Client: The residue that catches my eye is a tryptophan on a target helix, close to a phenylalanine. The target is the DnaB-like helicase N-terminal domain-containing protein from Acinetobacter baumannii, and the binder is an 83-residue minibinder. What does that tryptophan ask of a binder?
Target sequence: MNYLHSVPTEQGVLVSLLSLADGVDQYIQRLSRDYFSGKHQIIFDAIKAIHDRGEQIDFILVWDEIKKNPLNLHHIDEQYMLTLNAEAPTLISTLEQHIEKLHRLMVRRK
Starting binder sequence: SLSPGEKEKKEREEEKEYLSFLKGLYESDIQKYNKLLDLLEELINSGAPGKDIEAAKSLIKRTEKNIPKVKRKIKESKEKLAQ

Structure prediction before any mutation:
Amino acid sequence: MNYLHSVPTEQGVLVSLLSLADGVDQYIQRLSRDYFSGKHQIIFDAIKAIHDRGEQIDFILVWDEIKKNPLNLHHIDEQYMLTLNAEAPTLISTLEQHIEKLHRLMVRRK
Amino acid sequence: SLSPGEKEKKEREEEKEYLSFLKGLYESDIQKYNKLLDLLEELINSGAPGKDIEAAKSLIKRTEKNIPKVKRKIKESKEKLAQ
């Protein structure tokens, strides 16, 4: 068990980035892959890449981005992504708190 | 490299996988929509900040628009496979 990661908090932040799209620009710029662990780093990298190209974040585009590197499919399957998409996002007043929590955990890991 | 027949078969199998994915996404978006309706009700009943209530409403509208878009993509994929 890795007490320096919060999987539920990481999931909530990723769901918010996927769902809120237009309102998350500032958060994507504040985050880095080091805030996340394991397969969540792959998902964030895909979100970041789409965002940095100036494209709108969209679930289909994110999944396509992940599939560009076949090695990612050893860590993330389609069902995990669909399950993540089905969740309600962390909304603005809570999202800030969750990002700060991920930041504190990241600092403690370093 | 693949022959024309092998390439066509591979492309058809990829389309079948894409169709399966789209059907899963359709169901996933419906689940999200229902959870967002429950979330909105909870936010209103608990007196949550207005920006959270408006964010939930905006997200419900976005999900509502995405569901028929995914359904159209399913129809298009089925039409490709029927040819």

Consultant: Trp63 forms a greasy patch with the target's Phe59, Ile60 and Leu82, edged by Glu78. Beyond it come the more polar Ser19 and Asn85, then a loop with Pro89 and Leu91. Two binder helices cover this surface. Every structure and outcome here is computed, not measured: each mutant is judged on its modelled complex and how well that interface scores, so real binding is unknown. The incumbent is the best design so far, and only a mutant that beats it passes its mutations on.

Client: Start on binder helix 1. What do F21H and Q31Y do together?

Consultant: Predicted affinity falls sharply, so the incumbent stays. Phe21 lies against Phe59, Ile60, Trp63, Glu78 and Leu82 of the target. His21 gains a hydrogen bond to Glu78 but loses Ile60 and Leu82. Tyr31 gains contact with Ala86, while the binder's Lys35 loses its salt bridge with Glu87. Histidine is probably too polar for this patch, though the two mutations are not separated.

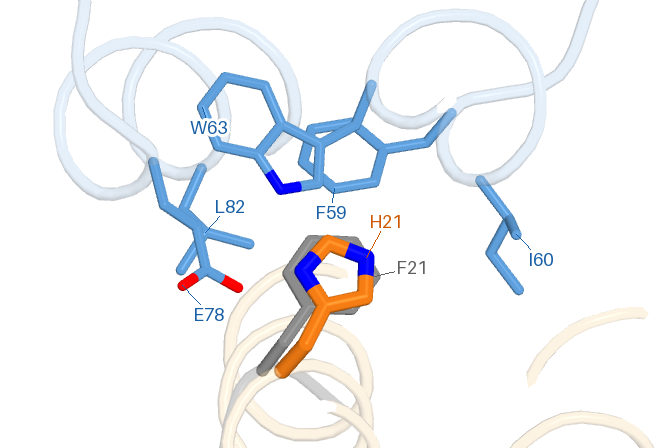
F21H up close, with the old side chain in gray, the new one in orange and target residues Phe59, Ile60, Trp63, Glu78 and Leu82 in blue. Each close-up shows one of several predicted models, with close polar atoms joined by dashes; the discussion ignores those that don't recur across predictions.

Client: Further along helix 1, what about D29N with K32V?

Consultant: The pair is strongly disfavored by the calculation, and the incumbent holds. Asn29 keeps Asp29's hydrogen bond to the target's Asn85. Val32 still rests against Ala86 but gives up Lys32's hydrogen bond to Ser19. Nearby, Phe21 loses Ile60 and Leu25 loses Leu82. These modest changes don't really explain so large a drop.

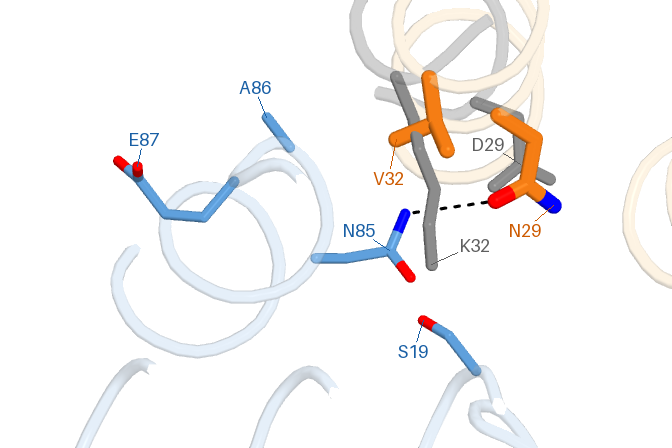
D29N and K32V beside target residues Ser19, Asn85, Ala86 and Glu87.

Client: Back to position 21: F21W, combined with D52I on helix 2?

Consultant: This mutant comes out far behind in the prediction and is dropped. Trp21 keeps most of Phe21's contacts and adds a hydrogen bond to the backbone of Glu78, but loses Phe59. Asp52 hydrogen-bonds to both the side chain and backbone of the target's Ser93 and touches Leu91; Ile52 only rests against Ser93. A plausible reason is that isoleucine's side chain cannot form those hydrogen bonds, but F21W may share the blame.

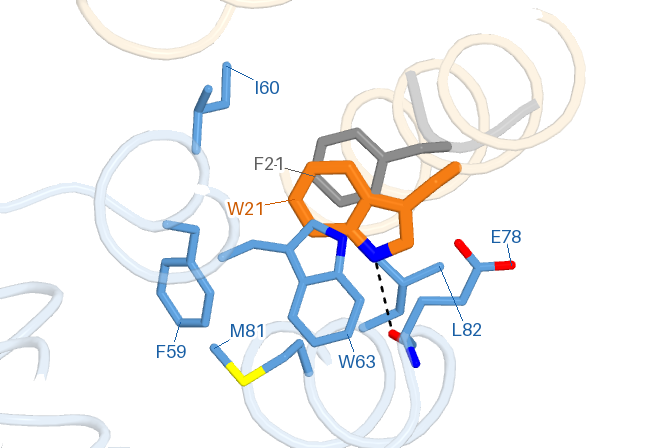
F21W among target residues Phe59, Ile60, Trp63, Glu78, Met81 and Leu82.

Client: And S28L with L39H, both on helix 1?

Consultant: Harmful, by a wide margin, in the prediction; neither is kept. Ser28 hydrogen-bonds to Asn85 and to the backbone of Leu82 and Ala86. Leu28 keeps only its contact with Leu82, while His39 still meets Leu91 as Leu39 does. Phe21 also loses Phe59 and Ile60. Leucine's inability to hydrogen-bond through its side chain likely matters, though L39H comes along with it.

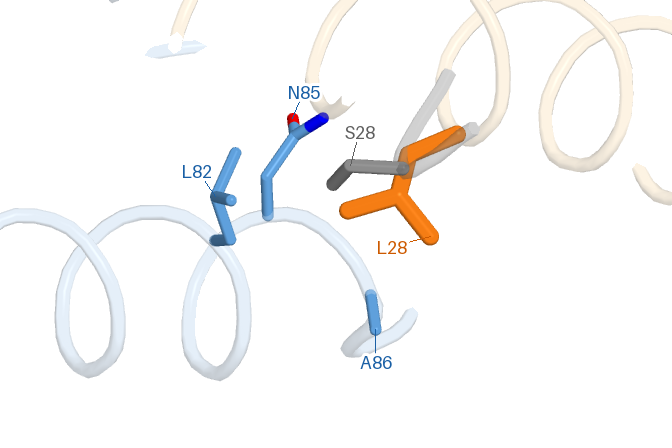
S28L next to target residues Leu82, Asn85 and Ala86.

Client: Now L36A on helix 1 and R62K on helix 2.

Consultant: Predicted affinity rises, and this mutant becomes the incumbent, carrying Ala36 and Lys62. Leu36 sits against the target's Pro89, a contact Ala36 gives up. Arg62 hydrogen-bonds to the backbone of Ser19 and Ile57; Lys62 bonds to that of Leu18 instead. Lys32 gains a hydrogen bond to Asn85, and Lys35 gains one to the backbone of Ala86. The contacts don't show which mutation helps.

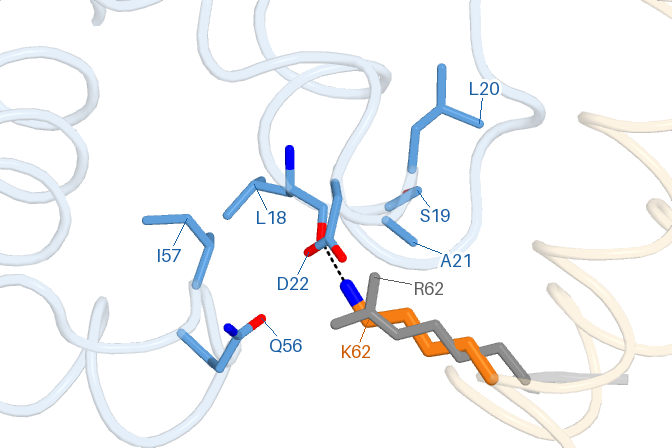
R62K near target residues Leu18, Ser19, Leu20, Ala21, Asp22, Gln56 and Ile57.

Client: On that background, K32V returns, this time with L59Q on helix 2.

Consultant: The pair is predicted to be helpful, so Val32 and Gln59 join the incumbent. Val32 trades Lys32's hydrogen bonds to Ser19 and Asn85 for contact with Ala88. Gln59 keeps Leu59's contacts with Ser19 and Pro89, touches Leu20 and adds a hydrogen bond to the backbone of Thr90. That extra polar link may help. K32V also sits in a mutant that does badly, so its own effect stays open.

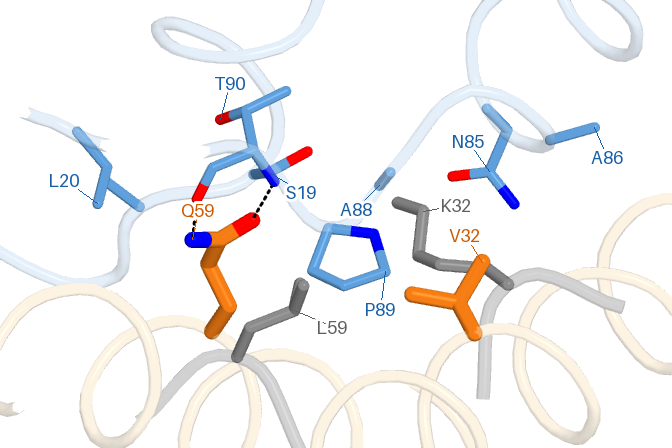
K32V and L59Q with target residues Ser19, Leu20, Asn85, Ala86, Ala88, Pro89 and Thr90.

Client: What of K35M on helix 1, plus K51R and A55W on helix 2?

Consultant: The calculation strongly disfavors this trio, and the incumbent is unchanged. Met35 touches Ala88 but loses Lys35's hydrogen bond to the backbone of Ala86 and its contact with Pro89. Arg51 keeps Ile92 but loses Ser93 and the salt bridge with Glu96. Trp55 adds Leu20, Leu91 and a hydrogen bond to the backbone of Thr90, yet neighboring Asp52 loses Leu91. Tryptophan's bulk may be disruptive here, though no single mutation is isolated.

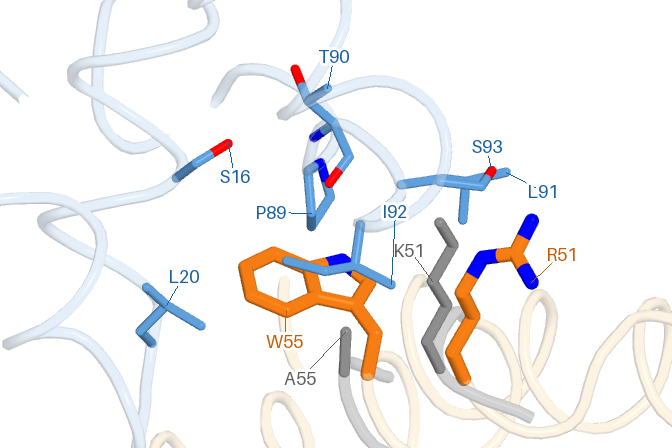
K51R and A55W around target residues Ser16, Leu20, Pro89, Thr90, Leu91, Ile92 and Ser93.

Client: Three on helix 1, then: F21L, V32L and A36K.

Consultant: Far behind the incumbent in the prediction, so all three are dropped. Leu21 actually gains Phe59 while keeping Trp63, Glu78 and Leu82. Leu32 swaps Ala88 for Ala86, and Lys36 still meets Pro89. Around them, Leu22 loses Ile60, and both Lys35 and Leu39 lose Pro89. Lys36, much larger than alanine, may crowd its neighbors; F21L shows no obvious fault in its contacts.

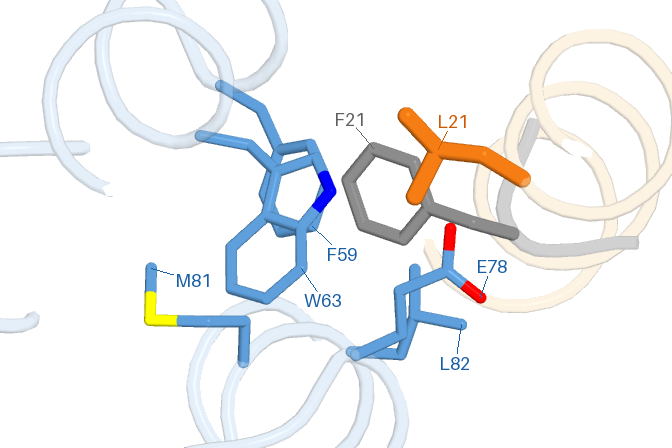
F21L facing target residues Phe59, Trp63, Glu78, Met81 and Leu82.

Client: A broader set: L22Y and S28Q on helix 1, D52M and K62H on helix 2?

Consultant: Predicted affinity drops heavily, and the incumbent stays. Tyr22 loses Leu22's contact with Ile60. Gln28 keeps the hydrogen bond to Asn85 and adds one to the backbone of Leu82. His62 retains much of Lys62's network but not its bond to the backbone of Leu20. Met52 keeps only contact with Ser93, losing Asp52's hydrogen bonds there and to the backbone of Ile92. Losing that polar anchor is a likely factor, among four mutations.

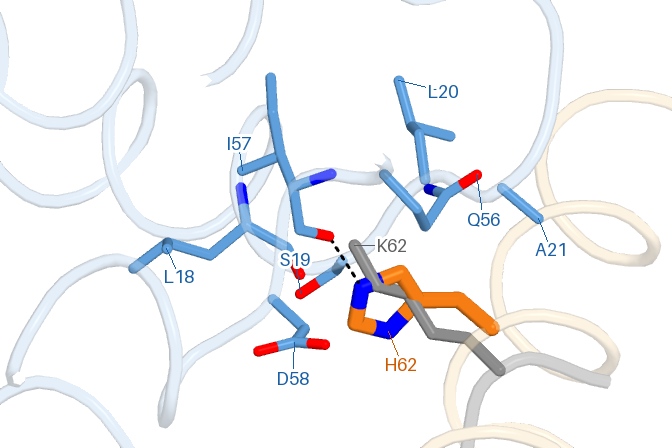
K62H beside target residues Leu18, Ser19, Leu20, Ala21, Gln56, Ile57 and Asp58.

Client: How about L43P near the end of helix 1, with K73L on helix 2?

Consultant: It is predicted to be very harmful, and neither mutation is kept. Pro43 loses Leu43's contact with the target's Leu91, while residue 73 only grazes Ile60 either way. Lys51 loses Ser93 and Lys62 loses Leu20. Proline tends to disrupt helices, which probably counts for more than K73L.

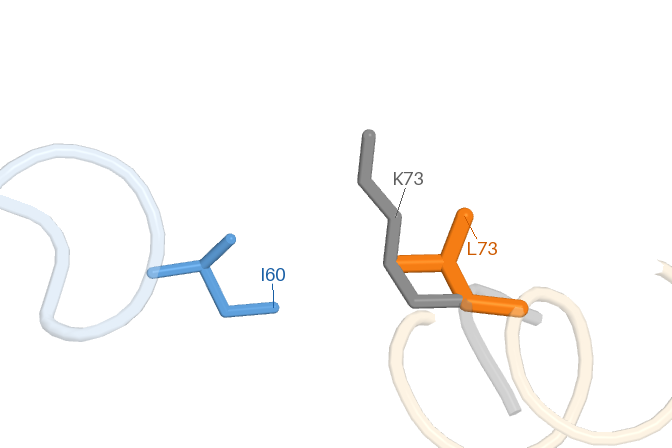
K73L and target residue Ile60.

Client: Y18R on helix 1 and K69R on helix 2?

Consultant: Harmless: the prediction is about level, so the incumbent stays as it is. Tyr18 makes only slight contact around Trp63, whereas Arg18 forms a salt bridge with the target's Asp64 but sits close to Lys67, which has the same charge. Arg69 preserves Lys69's salt bridge with Asp58. Attraction and repulsion around Arg18 may roughly cancel.

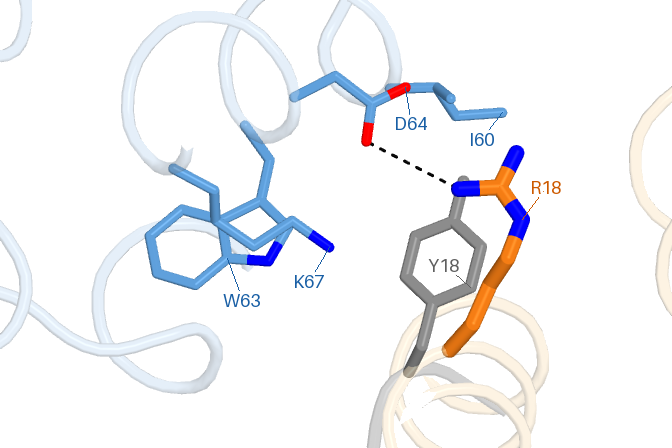
Y18R with target residues Ile60, Trp63, Asp64 and Lys67.

Client: K35E on helix 1, with A55K and Q59R on helix 2?

Consultant: This one falls far behind in the prediction and goes no further. Glu35 loses both the hydrogen bond to the backbone of Ala86 and the contact with Pro89. Lys55 still touches Ile92, as Ala55 does. Arg59 keeps Pro89 but loses Ser19, Leu20 and the hydrogen bond to the backbone of Thr90. Glu35 also puts a negative charge near the target's Glu87, a plausible penalty, but the three mutations come together.

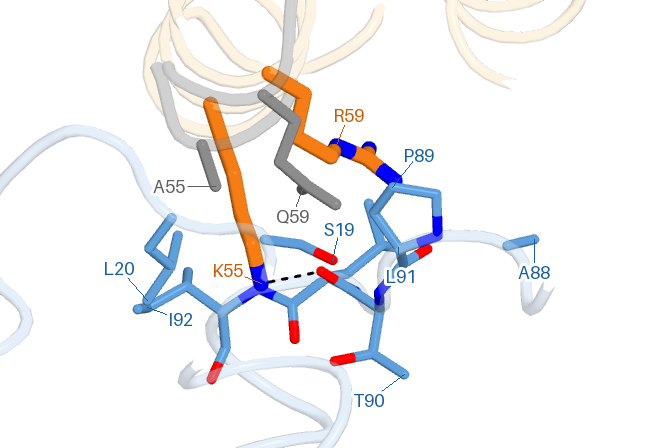
A55K and Q59R among target residues Ser19, Leu20, Ala88, Pro89, Thr90, Leu91 and Ile92.

Client: Y18R and F21L again, now together and with L39V, all on helix 1?

Consultant: The trio comes out ahead in the prediction, so Arg18, Leu21 and Val39 enter the incumbent. Arg18 again pairs with Asp64 near Lys67. Leu21 keeps Trp63, Glu78 and Leu82 and adds Phe59. Val39 keeps Leu39's contact with Pro89 but loses Leu91. Leucine's greasy side chain suits the Trp63 patch, but the gain belongs to the set: F21L also appears in a losing mutant, and Y18R in a neutral one.

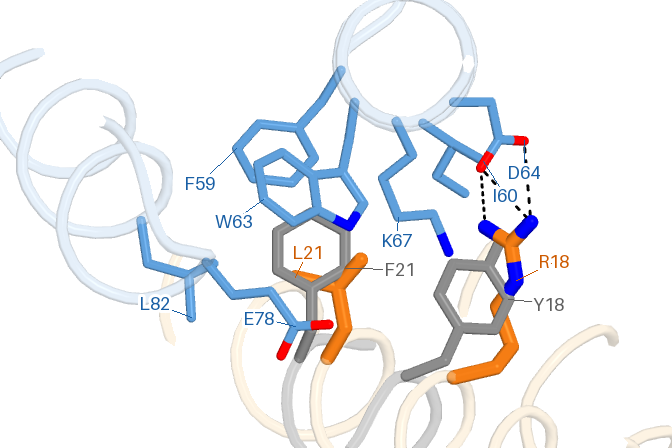
Y18R and F21L with target residues Phe59, Ile60, Trp63, Asp64, Lys67, Glu78 and Leu82.

Client: E17N on helix 1 and K69E on helix 2?

Consultant: No real change is predicted, and the incumbent is kept. Residue 17 only grazes the target's Glu78, as glutamate or asparagine. Glu69 loses the salt bridge with Asp58, since both now carry negative charge. That link seems to contribute little to the prediction, unless E17N offsets its loss.

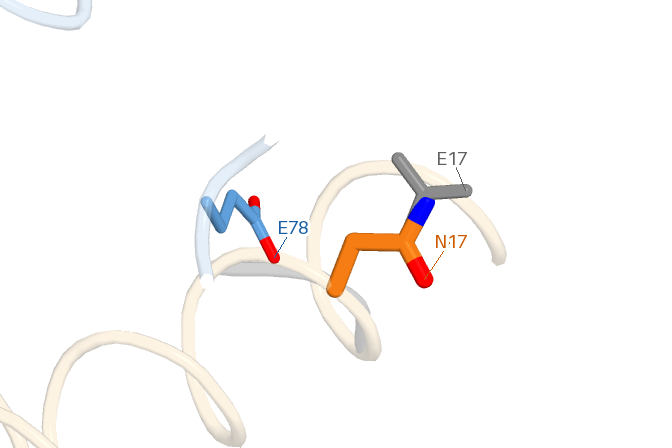
E17N close to target residue Glu78.

Client: Four on helix 1: R18K, L25Q, V32N and A36T?

Consultant: Strongly disfavored by the calculation; all four are dropped. Lys18 loses the salt bridge with Asp64. Gln25 keeps Phe59 and Ile60 but loses Leu82. Asn32 gains hydrogen bonds to the backbone of Asn85 and Glu87, and its own backbone bonds to that of Ala86, but it loses Ala88. Thr36 still meets Pro89. Polar Gln25 is likely a poor match for the greasy patch, though it is only one of four candidates.

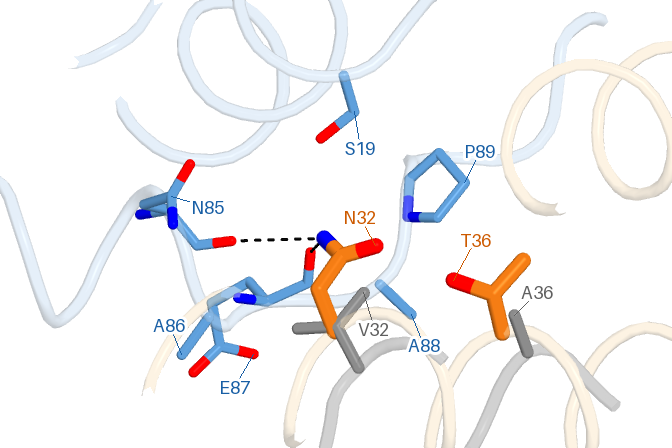
V32N and A36T near target residues Ser19, Asn85, Ala86, Glu87, Ala88 and Pro89.

Client: V32K on helix 1, with K62A on helix 2?

Consultant: Predicted affinity falls a long way, and the incumbent survives. The binder also shifts on the target. Lys32 gains hydrogen bonds to Thr90 and to the backbone of Asn85 and Ala88. Ala62 loses Lys62's hydrogen bonds to the backbone of Leu18 and Leu20, and its contact with Ala21. Alanine's side chain cannot form such bonds, a probable cost that Lys32's gains don't cover.

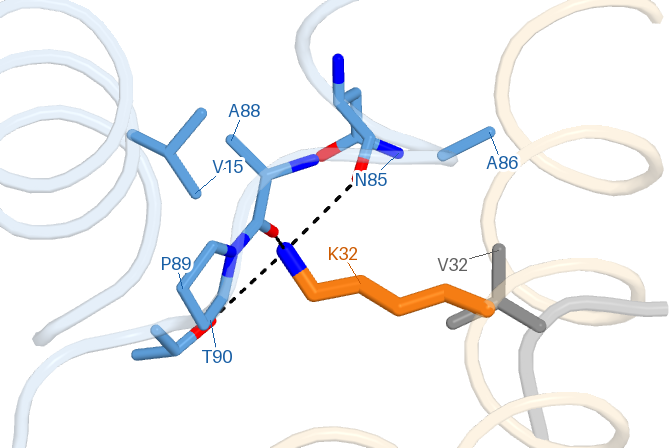
V32K, with the old binder laid onto the new placement, near target residues Val15, Asn85, Ala86, Ala88, Pro89 and Thr90.

Client: Next, E17R on helix 1, with K51I, A55S and S58G on helix 2.

Consultant: The set is predicted to be helpful, and all four mutations are carried forward. Arg17 still only grazes Glu78. Ile51 keeps Lys51's contact with Ile92 but gives up Ser93 and the salt bridge with Glu96. Ser55 still touches Ile92, and Gly58 stays just within reach of Ala21. Isoleucine may simply suit greasy Ile92 better than lysine, but nothing isolates it.

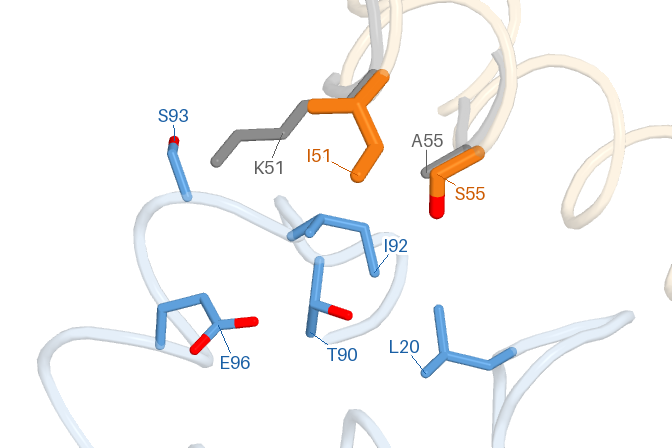
K51I and A55S beside target residues Leu20, Thr90, Ile92, Ser93 and Glu96.

Client: And L22A and A36I on helix 1, with I51T on helix 2?

Consultant: It lands far behind in the prediction, so the incumbent stands. The binder shifts again. Ala22 loses Ile60, and Thr51 loses Ile92. Ile36 adds Ala88 to Pro89, yet Arg18 loses its salt bridge with Asp64 and Leu21 loses Phe59. Trimming greasy side chains at 22 and 51 probably weakens the fit, though A36I may contribute.

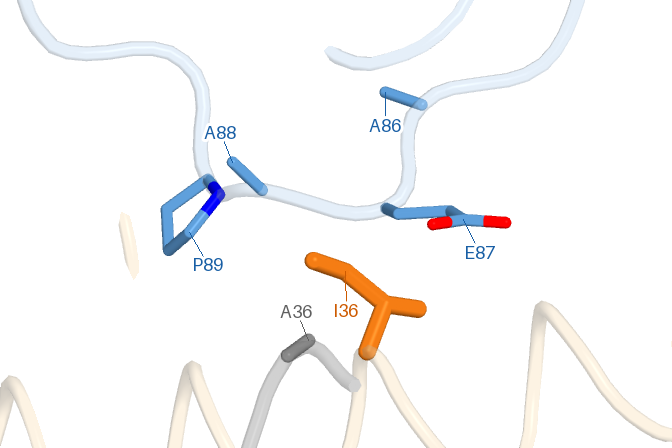
A36I with target residues Ala86, Glu87, Ala88 and Pro89.

Client: Which design is best overall?

Consultant: The mutant that brings in E17R, K51I, A55S and S58G, on top of the earlier gains. It is predicted to be far better than the starting design, with a confidently modelled interface.
Final binder sequence: SLSPGEKEKKEREEEKRRLSLLKGLYESDIQVYNKALDVLEELINSGAPGIDIESAKGQIKKTEKNIPKVKRKIKESKEKLAQ

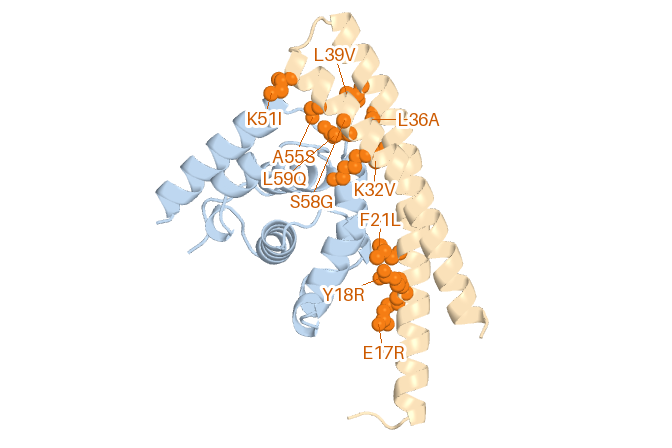
The whole final complex, target in pale blue and binder in pale orange, with the side chains that differ from the start as orange spheres.

Client: So what does this target want from a binder?

Consultant: Around Trp63, the predictions favor greasy side chains at binder positions 21, 22 and 25, with leucine at all three in the best design. Histidine or tryptophan at 21, tyrosine or alanine at 22, and glutamine at 25 all appear only in losing mutants.

Next to that patch, Ser28 and Asp29 hydrogen-bond to the target's Asn85; leucine and glutamine at 28 both coincide with large losses. Valine is the best-supported choice at 32, despite its mixed record. Lys35 reaches the backbone of Ala86, and neither methionine nor glutamate replaces it well. At 36, small alanine is favored over lysine, threonine or isoleucine. Leu43 meets Leu91, and proline there is best avoided.

On helix 2, polar side chains matter: Asp52 for Ser93, Gln59 for Ser19 and the backbone of Thr90, and Lys62 for the backbone of Leu18, Leu20 and Ile57. Isoleucine at 51 and a small residue at 55 suit Ile92; tryptophan and lysine at 55 both fall in losing mutants. Arg18 can pair with Asp64, while positions 17 and 69 look tolerant.

Since every mutant combines mutations, treat these as leanings of the prediction, not proven rules for single residues.